An arginine on a loop of the target, a bacterial DUF488 family protein, lies against aromatic rings, a leucine and a glutamate of the starting antibody Fv. All structures here are modelled, so read every effect on binding as a forecast rather than a measurement.

Target: MIEVRRIYDGLNKDNFNVFVDRLYPRGVKKENFNNVLWAKDLTPSSELRKAYHNKEISFKEFSDSYFKELNGNRDLSFLKGKDIVLLTAVKDIDKSHIPTLLKYLNENL

Starting design: VH: QVQLVQSGAEVKKPGASVKVSCKAFGYDFTDSYMHWVRQAPGQGLEWVGWINADYDDTNYAQKFQGRVTMTRDTSISTAYMELSRLRSDDTAVYYCAREGPEKLYLGIWGQGTMVTVSS VL: DIQMTQSPSSVSASVGDRVTIACRASESISDELNWYQQRPGKAPQLLIYAASKLHSGVPSRFSGSGSGTDFTLTINSLQPEDFATYYCQQYYDSPLTFGGGTKLEIK

Co-folded model of the target and the binder:
Amino acid sequence: MIEVRRIYDGLNKDNFNVFVDRLYPRGVKKENFNNVLWAKDLTPSSELRKAYHNKEISFKEFSDSYFKELNGNRDLSFLKGKDIVLLTAVKDIDKSHIPTLLKYLNENL
Amino acid sequence: QVQLVQSGAEVKKPGASVKVSCKAFGYDFTDSYMHWVRQAPGQGLEWVGWINADYDDTNYAQKFQGRVTMTRDTSISTAYMELSRLRSDDTAVYYCAREGPEKLYLGIWGQGTMVTVSS
Amino acid sequence: DIQMTQSPSSVSASVGDRVTIACRASESISDELNWYQQRPGKAPQLLIYAASKLHSGVPSRFSGSGSGTDFTLTINSLQPEDFATYYCQQYYDSPLTFGGGTKLEIK
Repeated sequence: MIEVRRIYDGLNKDNFNVFVDRLYPRGVKKENFNNVLWAKDLTPSSELRKAYHNKEISFKEFSDSYFKELNGNRDLSFLKGKDIVLLTAVKDIDKSHIPTLLKYLNENL
Repeated sequence: QVQLVQSGAEVKKPGASVKVSCKAFGYDFTDSYMHWVRQAPGQGLEWVGWINADYDDTNYAQKFQGRVTMTRDTSISTAYMELSRLRSDDTAVYYCAREGPEKLYLGIWGQGTMVTVSS
Repeated sequence: DIQMTQSPSSVSASVGDRVTIACRASESISDELNWYQQRPGKAPQLLIYAASKLHSGVPSRFSGSGSGTDFTLTINSLQPEDFATYYCQQYYDSPLTFGGGTKLEIK
């Protein structure tokens, strides 16, 4: 089971909380982040983020390329067999990297 | 080499606005928060706010809320700080500073932009 | 807001001296304290982060210590380039706040 939340909406203490943004979530105190796994390795590459932010590629092109980056032989053992909360600071989740990551994890966990 | 290069000095009258730029070199601009810090002549350092260069989120010190706007243009790796309704006590050197990737420290600073507000 | 108080506000010292600068937070900030050096007419430069960790390229004569509310910066064997103003800065909570500075002057 994988749930998606904005980190500012709070943690789920019963689940495995995983933060999946590139940057530390400013406004979240260190003590409230201590029990969160920061999985930076699951985030899109710099090149891909720049291309998307600069409108050089569409969301579909971004999503397809990011999915290919994720397929690059990853160790997901730290996530297997757990009820997961994917945490993000992104406001517009549907236009972010999150839908692609969720699809990948649902297919590979 | 990582560096931040700011726009040149500005002289403004009270009530005007100023927009300071900060161009980043040598690192992935979207992989860091950019902070703005000011220093009035002969005074200490004062934090103005930050912008998340990745997705354009901002946070401002309460003192500047409603007068400051921070933006960025990722295509030219440039952050901006605009301060409106200027007063004489806004006279200061304005610095941009890059946040460290995993810890909040300001490791790389721009050279500073002097903004003088006088009638 | 978390208030940061530095002492002394200025200190006179000679090349080769050992100098200690104090920084006190109005509430516990754990180890989330940075130290910056600012030479006259220059931008600040990071010296120490996380209370005690030397930033890359900073000489080992600089050291930091402390946790909670009381922090110190120590400069062993002062060099001519060390005469500057030093600022502590907490990053435990928003807004980020700086100490008032300690000006280190040549005697």

That arginine is Arg26. Antibody residues are marked HC (heavy chain) or LC (light chain), and unmarked ones belong to the target. Numbering runs sequentially along each chain.

What does HC Thr30→Ile do in CDR-H1? It is predicted to improve binding. The threonine hydrogen-bonds to Arg49, whereas isoleucine rests against Arg49, Lys50 and His53, suggesting that this helix offers useful nonpolar surface despite its charge. This mutant becomes the baseline, the design on which further edits are made.

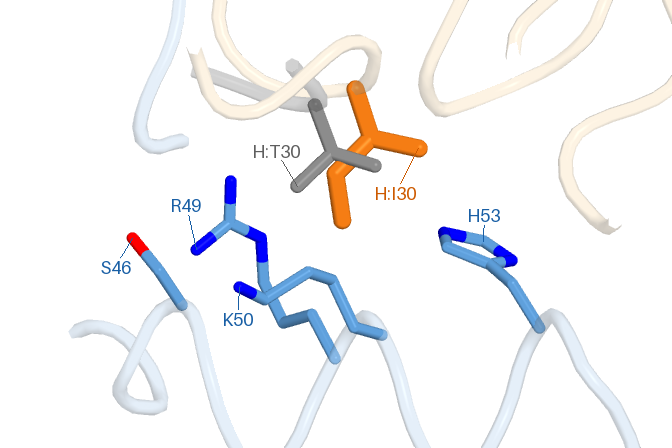
HC Thr30→Ile, with the old side chain gray, the new one orange, and target residues Ser46, Arg49, Lys50 and His53 blue. Dashes in these pictures mark polar contacts in a single prediction; the text follows the consensus of the predictions, so the two can differ.

How does HC Asn52→Phe/LC Tyr92→Ile fare? Predicted binding is greatly reduced. In the baseline, the asparagine grazes Leu23, while the tyrosine lies against Lys29 and hydrogen-bonds to Glu31. The mutant cannot be placed reliably, so its contacts are unknown.

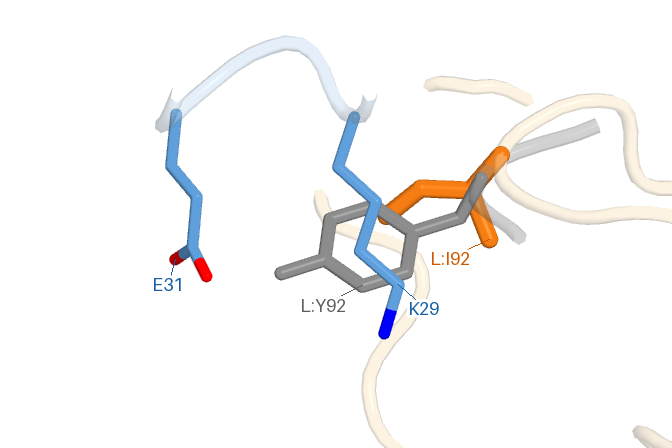
LC Tyr92→Ile beside Lys29 and Glu31.

And HC Asn52→Phe alone? The modelled interaction again gets much weaker. The ring meets Leu23, but HC Tyr55 loses Asp21 and HC Asp28 loses its salt bridge to Lys50. A rigid aromatic group here may disturb the seating of CDR-H2.

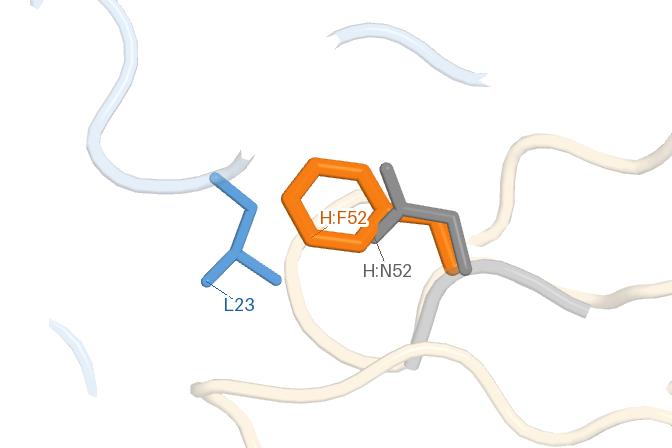
HC Asn52→Phe beside Leu23.

What follows from HC Asp31→Tyr/HC Tyr33→Leu/HC Asp57→Tyr? This mutant is far less likely to bind, by the model, and has no dependable placement. It removes aspartates paired with Arg49, Arg6 and Lys91, plus a tyrosine that hydrogen-bonds to the backbone of Tyr24 and Arg26. Any of these losses could matter.

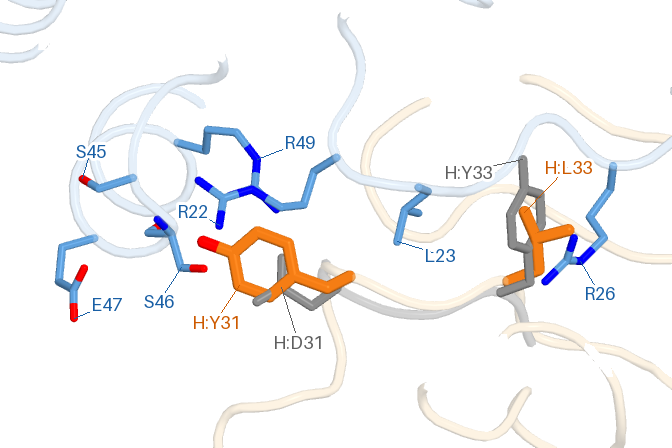
HC Asp31→Tyr/HC Tyr33→Leu overlaid on the earlier pose, near Arg22, Leu23, Arg26 and Arg49.

What about HC Leu104→Pro/LC Glu32→Asn/LC Ser94→Asp? Predicted binding is essentially unchanged, and the baseline stays. The new aspartate forms a salt bridge with Arg26, but proline gives up most of the packing on Arg26, and asparagine most of that on Lys30. Gain and losses may cancel.

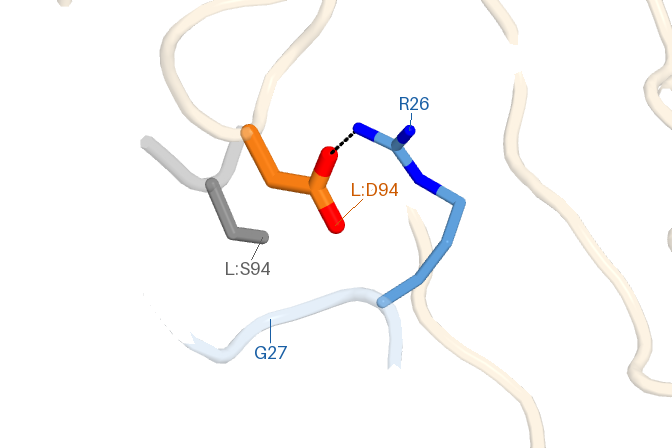
LC Ser94→Asp beside Arg26 and Gly27.

Where does HC Asp28→Gln/HC Ile30→Asp/LC Asp93→Trp lead? It is predicted to impair binding. Glutamine trades a Lys50 salt bridge for a hydrogen bond to Ser46, and tryptophan touches Lys29 without pairing with its charge. HC Asp30 bridges to Arg49 in place of the isoleucine's broad packing, apparently too little compensation.

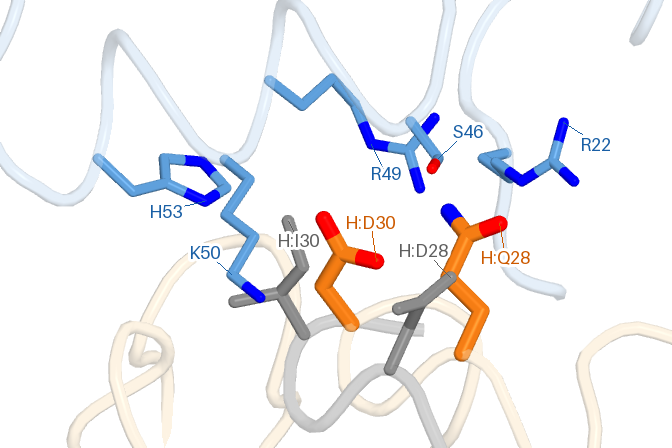
HC Asp28→Gln/HC Ile30→Asp near Ser46, Arg49, Lys50 and His53.

What happens with HC Tyr33→Ser/HC Asp57→Thr/HC Glu99→Tyr? Predicted binding falls sharply, and no trustworthy arrangement emerges. In the baseline, the tyrosine and glutamate hold Arg26 through packing, a backbone hydrogen bond and a salt bridge, while the aspartate pairs with Lys91. Dismantling the grip on Arg26 is a plausible cause, though it is not isolated.

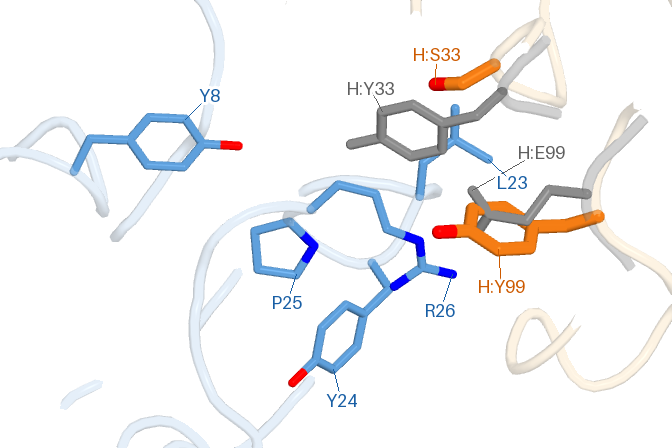
HC Tyr33→Ser/HC Glu99→Tyr overlaid on the earlier pose, near Leu23, Tyr24, Pro25 and Arg26.

How does HC Pro101→Glu/LC Tyr91→Gly compare? The modelled interaction gets stronger, and both edits join the baseline. Neither original residue makes a lasting target contact, nor does the glycine, but the CDR-H3 glutamate pairs with Lys40. The backbone of HC Glu102 also gains a hydrogen bond to Arg26. Added charge and a freer loop may both contribute.

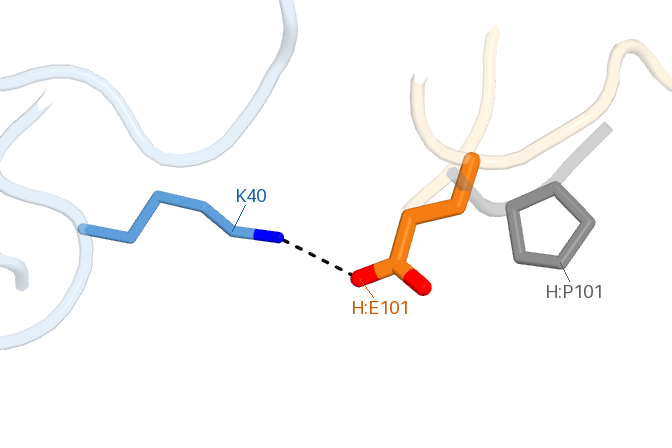
HC Pro101→Glu beside Lys40.

What comes of HC Asn52→Arg/HC Ala53→Pro/HC Tyr105→Gly? Predicted binding is improved, and all three are carried forward. Arginine packs against Leu23, which asparagine only brushed, while the other two positions have no stable contact before or after. HC Asp31 and HC Glu101 gain salt bridges to Arg22, so the benefit may partly reflect repositioned loops.

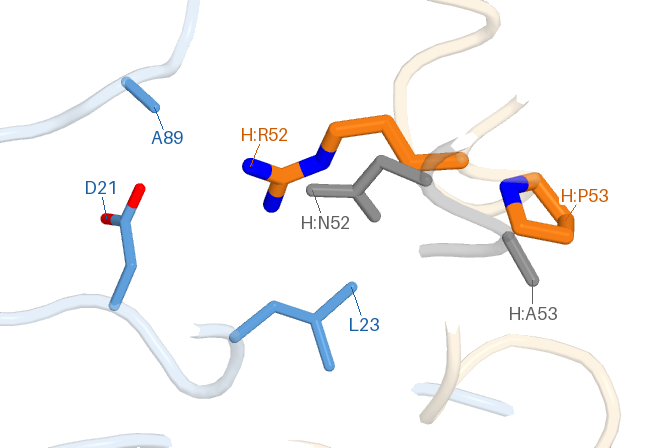
HC Asn52→Arg/HC Ala53→Pro near Asp21, Leu23 and Ala89.

What is the effect of HC His35→Trp/HC Arg52→Phe/HC Lys103→Glu? The mutant is much less likely to bind, by the model. Tryptophan reaches Arg26 and phenylalanine keeps contact with Leu23. Glutamate removes a like charge near Arg26, but forfeits the lysine's packing against Tyr24 and Arg26. Phenylalanine is also suspect, given its earlier result alone.

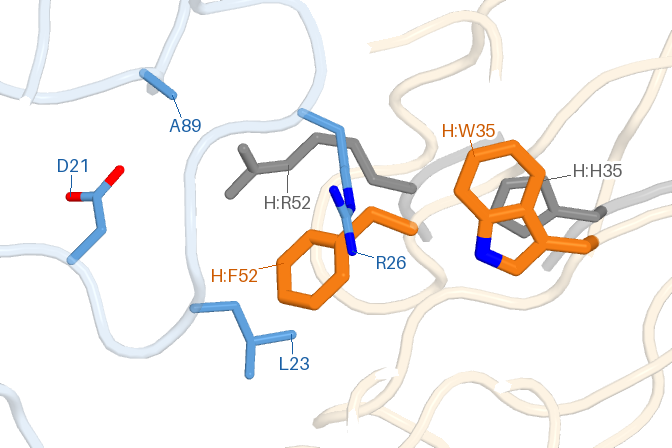
HC His35→Trp/HC Arg52→Phe near Asp21, Leu23, Arg26 and Ala89.

Which way does HC Glu101→Leu go? Predicted binding is reduced. By now the glutamate bridges to Arg22 and Lys40, lies against Leu23 and shares a backbone hydrogen bond with Tyr24. Leucine keeps none of this, suggesting that the charge holds this stretch of loop to the target.

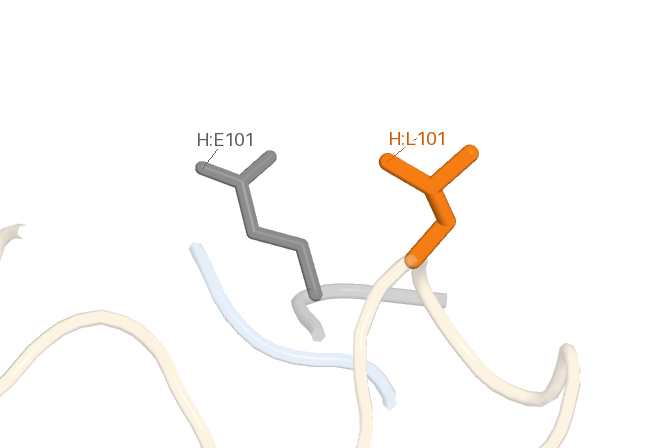
HC Glu101→Leu, with the old binder overlaid on the new pose.

How about HC Ser32→Lys/HC Asp57→Tyr/LC Gly91→Leu? The modelled interaction gets far weaker. Lysine, like serine, only skims Leu23, and leucine adds packing against Arg26. Tyrosine exchanges the Lys91 salt bridge for packing against Val90 and Lys91 and a hydrogen bond to the latter's backbone. Meanwhile HC Glu101 lets go of Arg22 and Leu23, so lost charge pairs may outweigh the added packing.

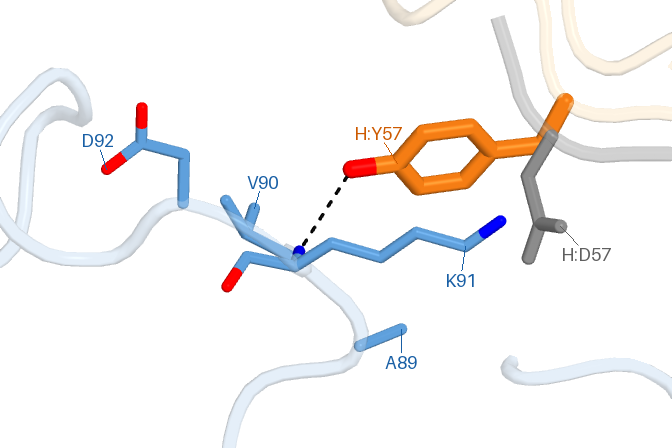
HC Asp57→Tyr near Ala89, Val90, Lys91 and Asp92.

What does HC His35→Tyr/LC Asp31→Leu/LC Tyr92→Phe bring? It is predicted to impair binding severely. HC position 35 remains marginal to Arg26. Leucine drops the Lys30 salt bridge, and phenylalanine stays on Lys29 but, lacking a hydroxyl, loses the hydrogen bond to Glu31. This patch seems to prefer polar partners.

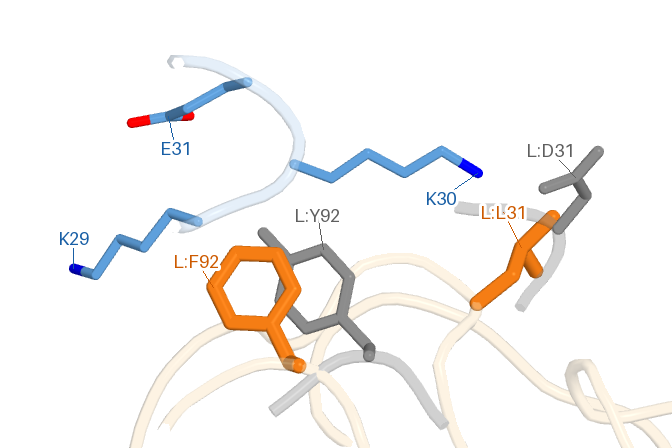
LC Asp31→Leu/LC Tyr92→Phe near Lys29, Lys30 and Glu31.

And HC Asp31→Tyr/HC Lys103→Asp? Predicted binding drops steeply. Tyrosine covers Arg22, Ser46 and Arg49 without the aspartate's salt bridges or hydrogen bond. HC Asp103 leaves Tyr24 and Arg26, and HC Glu101 loses packing and its backbone bond. As with glutamate, an acid at HC position 103 fails to pair with the nearby arginine.

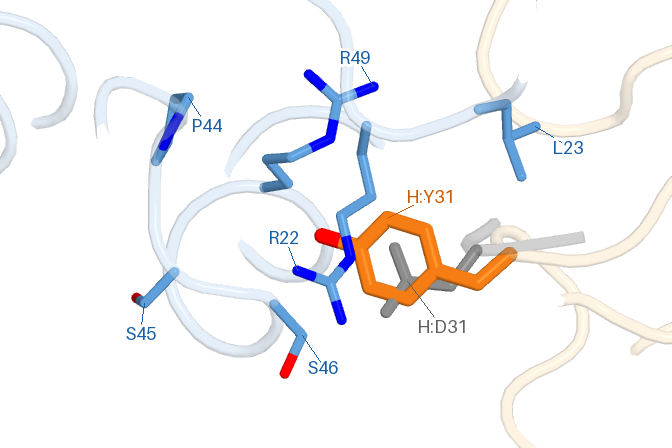
HC Asp31→Tyr near Arg22, Ser46 and Arg49.

How does HC Asp54→Leu/LC Asp31→Lys turn out? It is less likely to bind, by the model. Leucine still touches His53 but loses the Arg49 salt bridge, and lysine abandons Lys30, whose charge it shares. HC Asp57 also parts from Lys91. Lost charge pairing is the likely cost.

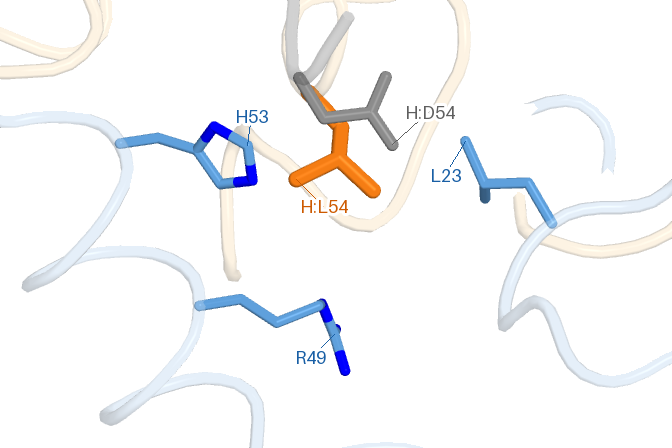
HC Asp54→Leu near Leu23, Arg49 and His53.

What does the reversal HC Ile30→Thr do at this stage? The modelled interaction gets weaker. Isoleucine's packing against Arg49 and Lys50 gives way to glancing contacts, and HC Asp54 loses its bridge to Arg49. Isoleucine is thus favored over threonine in two different backgrounds.

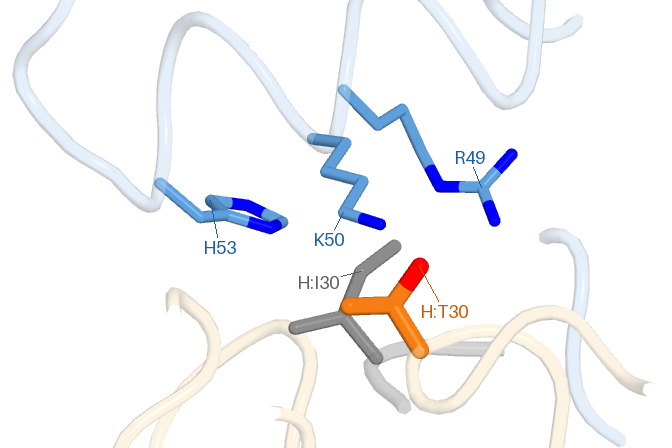
HC Ile30→Thr near Arg49, Lys50 and His53.

What of LC Asp31→Tyr? Predicted binding is reduced. The ring scarcely reaches Lys30, where the aspartate makes a salt bridge. Because this edit comes alone, it gives the clearest support for an acid at this CDR-L1 position.

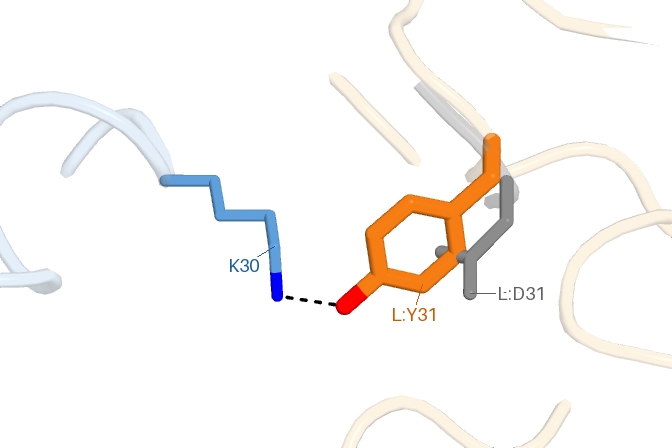
LC Asp31→Tyr beside Lys30.

The best design overall carries HC Thr30→Ile/HC Asn52→Arg/HC Ala53→Pro/HC Pro101→Glu/HC Tyr105→Gly/LC Tyr91→Gly. Its predicted binding is greatly improved over the start, and its interface is modelled with confidence.

Final design: VH: QVQLVQSGAEVKKPGASVKVSCKAFGYDFIDSYMHWVRQAPGQGLEWVGWIRPDYDDTNYAQKFQGRVTMTRDTSISTAYMELSRLRSDDTAVYYCAREGEEKLGLGIWGQGTMVTVSS VL: DIQMTQSPSSVSASVGDRVTIACRASESISDELNWYQQRPGKAPQLLIYAASKLHSGVPSRFSGSGSGTDFTLTINSLQPEDFATYYCQQGYDSPLTFGGGTKLEIK

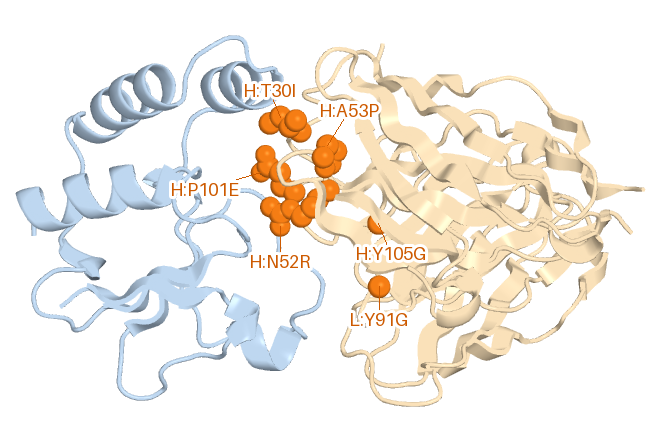
The final complex, with the target pale blue, the binder pale orange and side chains that differ from the start as orange spheres.

So what does this target want? The predictions favor acids facing its basic residues: HC Asp31 and HC Asp54 at Arg49, HC Glu101 at Arg22 and Lys40, HC Asp57 at Lys91, LC Asp31 at Lys30 and LC Asp93 at Lys29. They also favor nonpolar HC Ile30 against the helix, HC Tyr33 and HC Glu99 around Arg26, and the hydroxyl of LC Tyr92 at Glu31. Single edits support HC Ile30, HC Glu101 and LC Asp31, while the rest is inferred from combined edits and contacts.

The predictions disfavor phenylalanine at HC position 52, where arginine is accommodated, and replacing paired acids with leucine or aromatic residues. More tentatively, they disfavor an acid in place of HC Lys103, whose packing may be worth the like charge beside Arg26.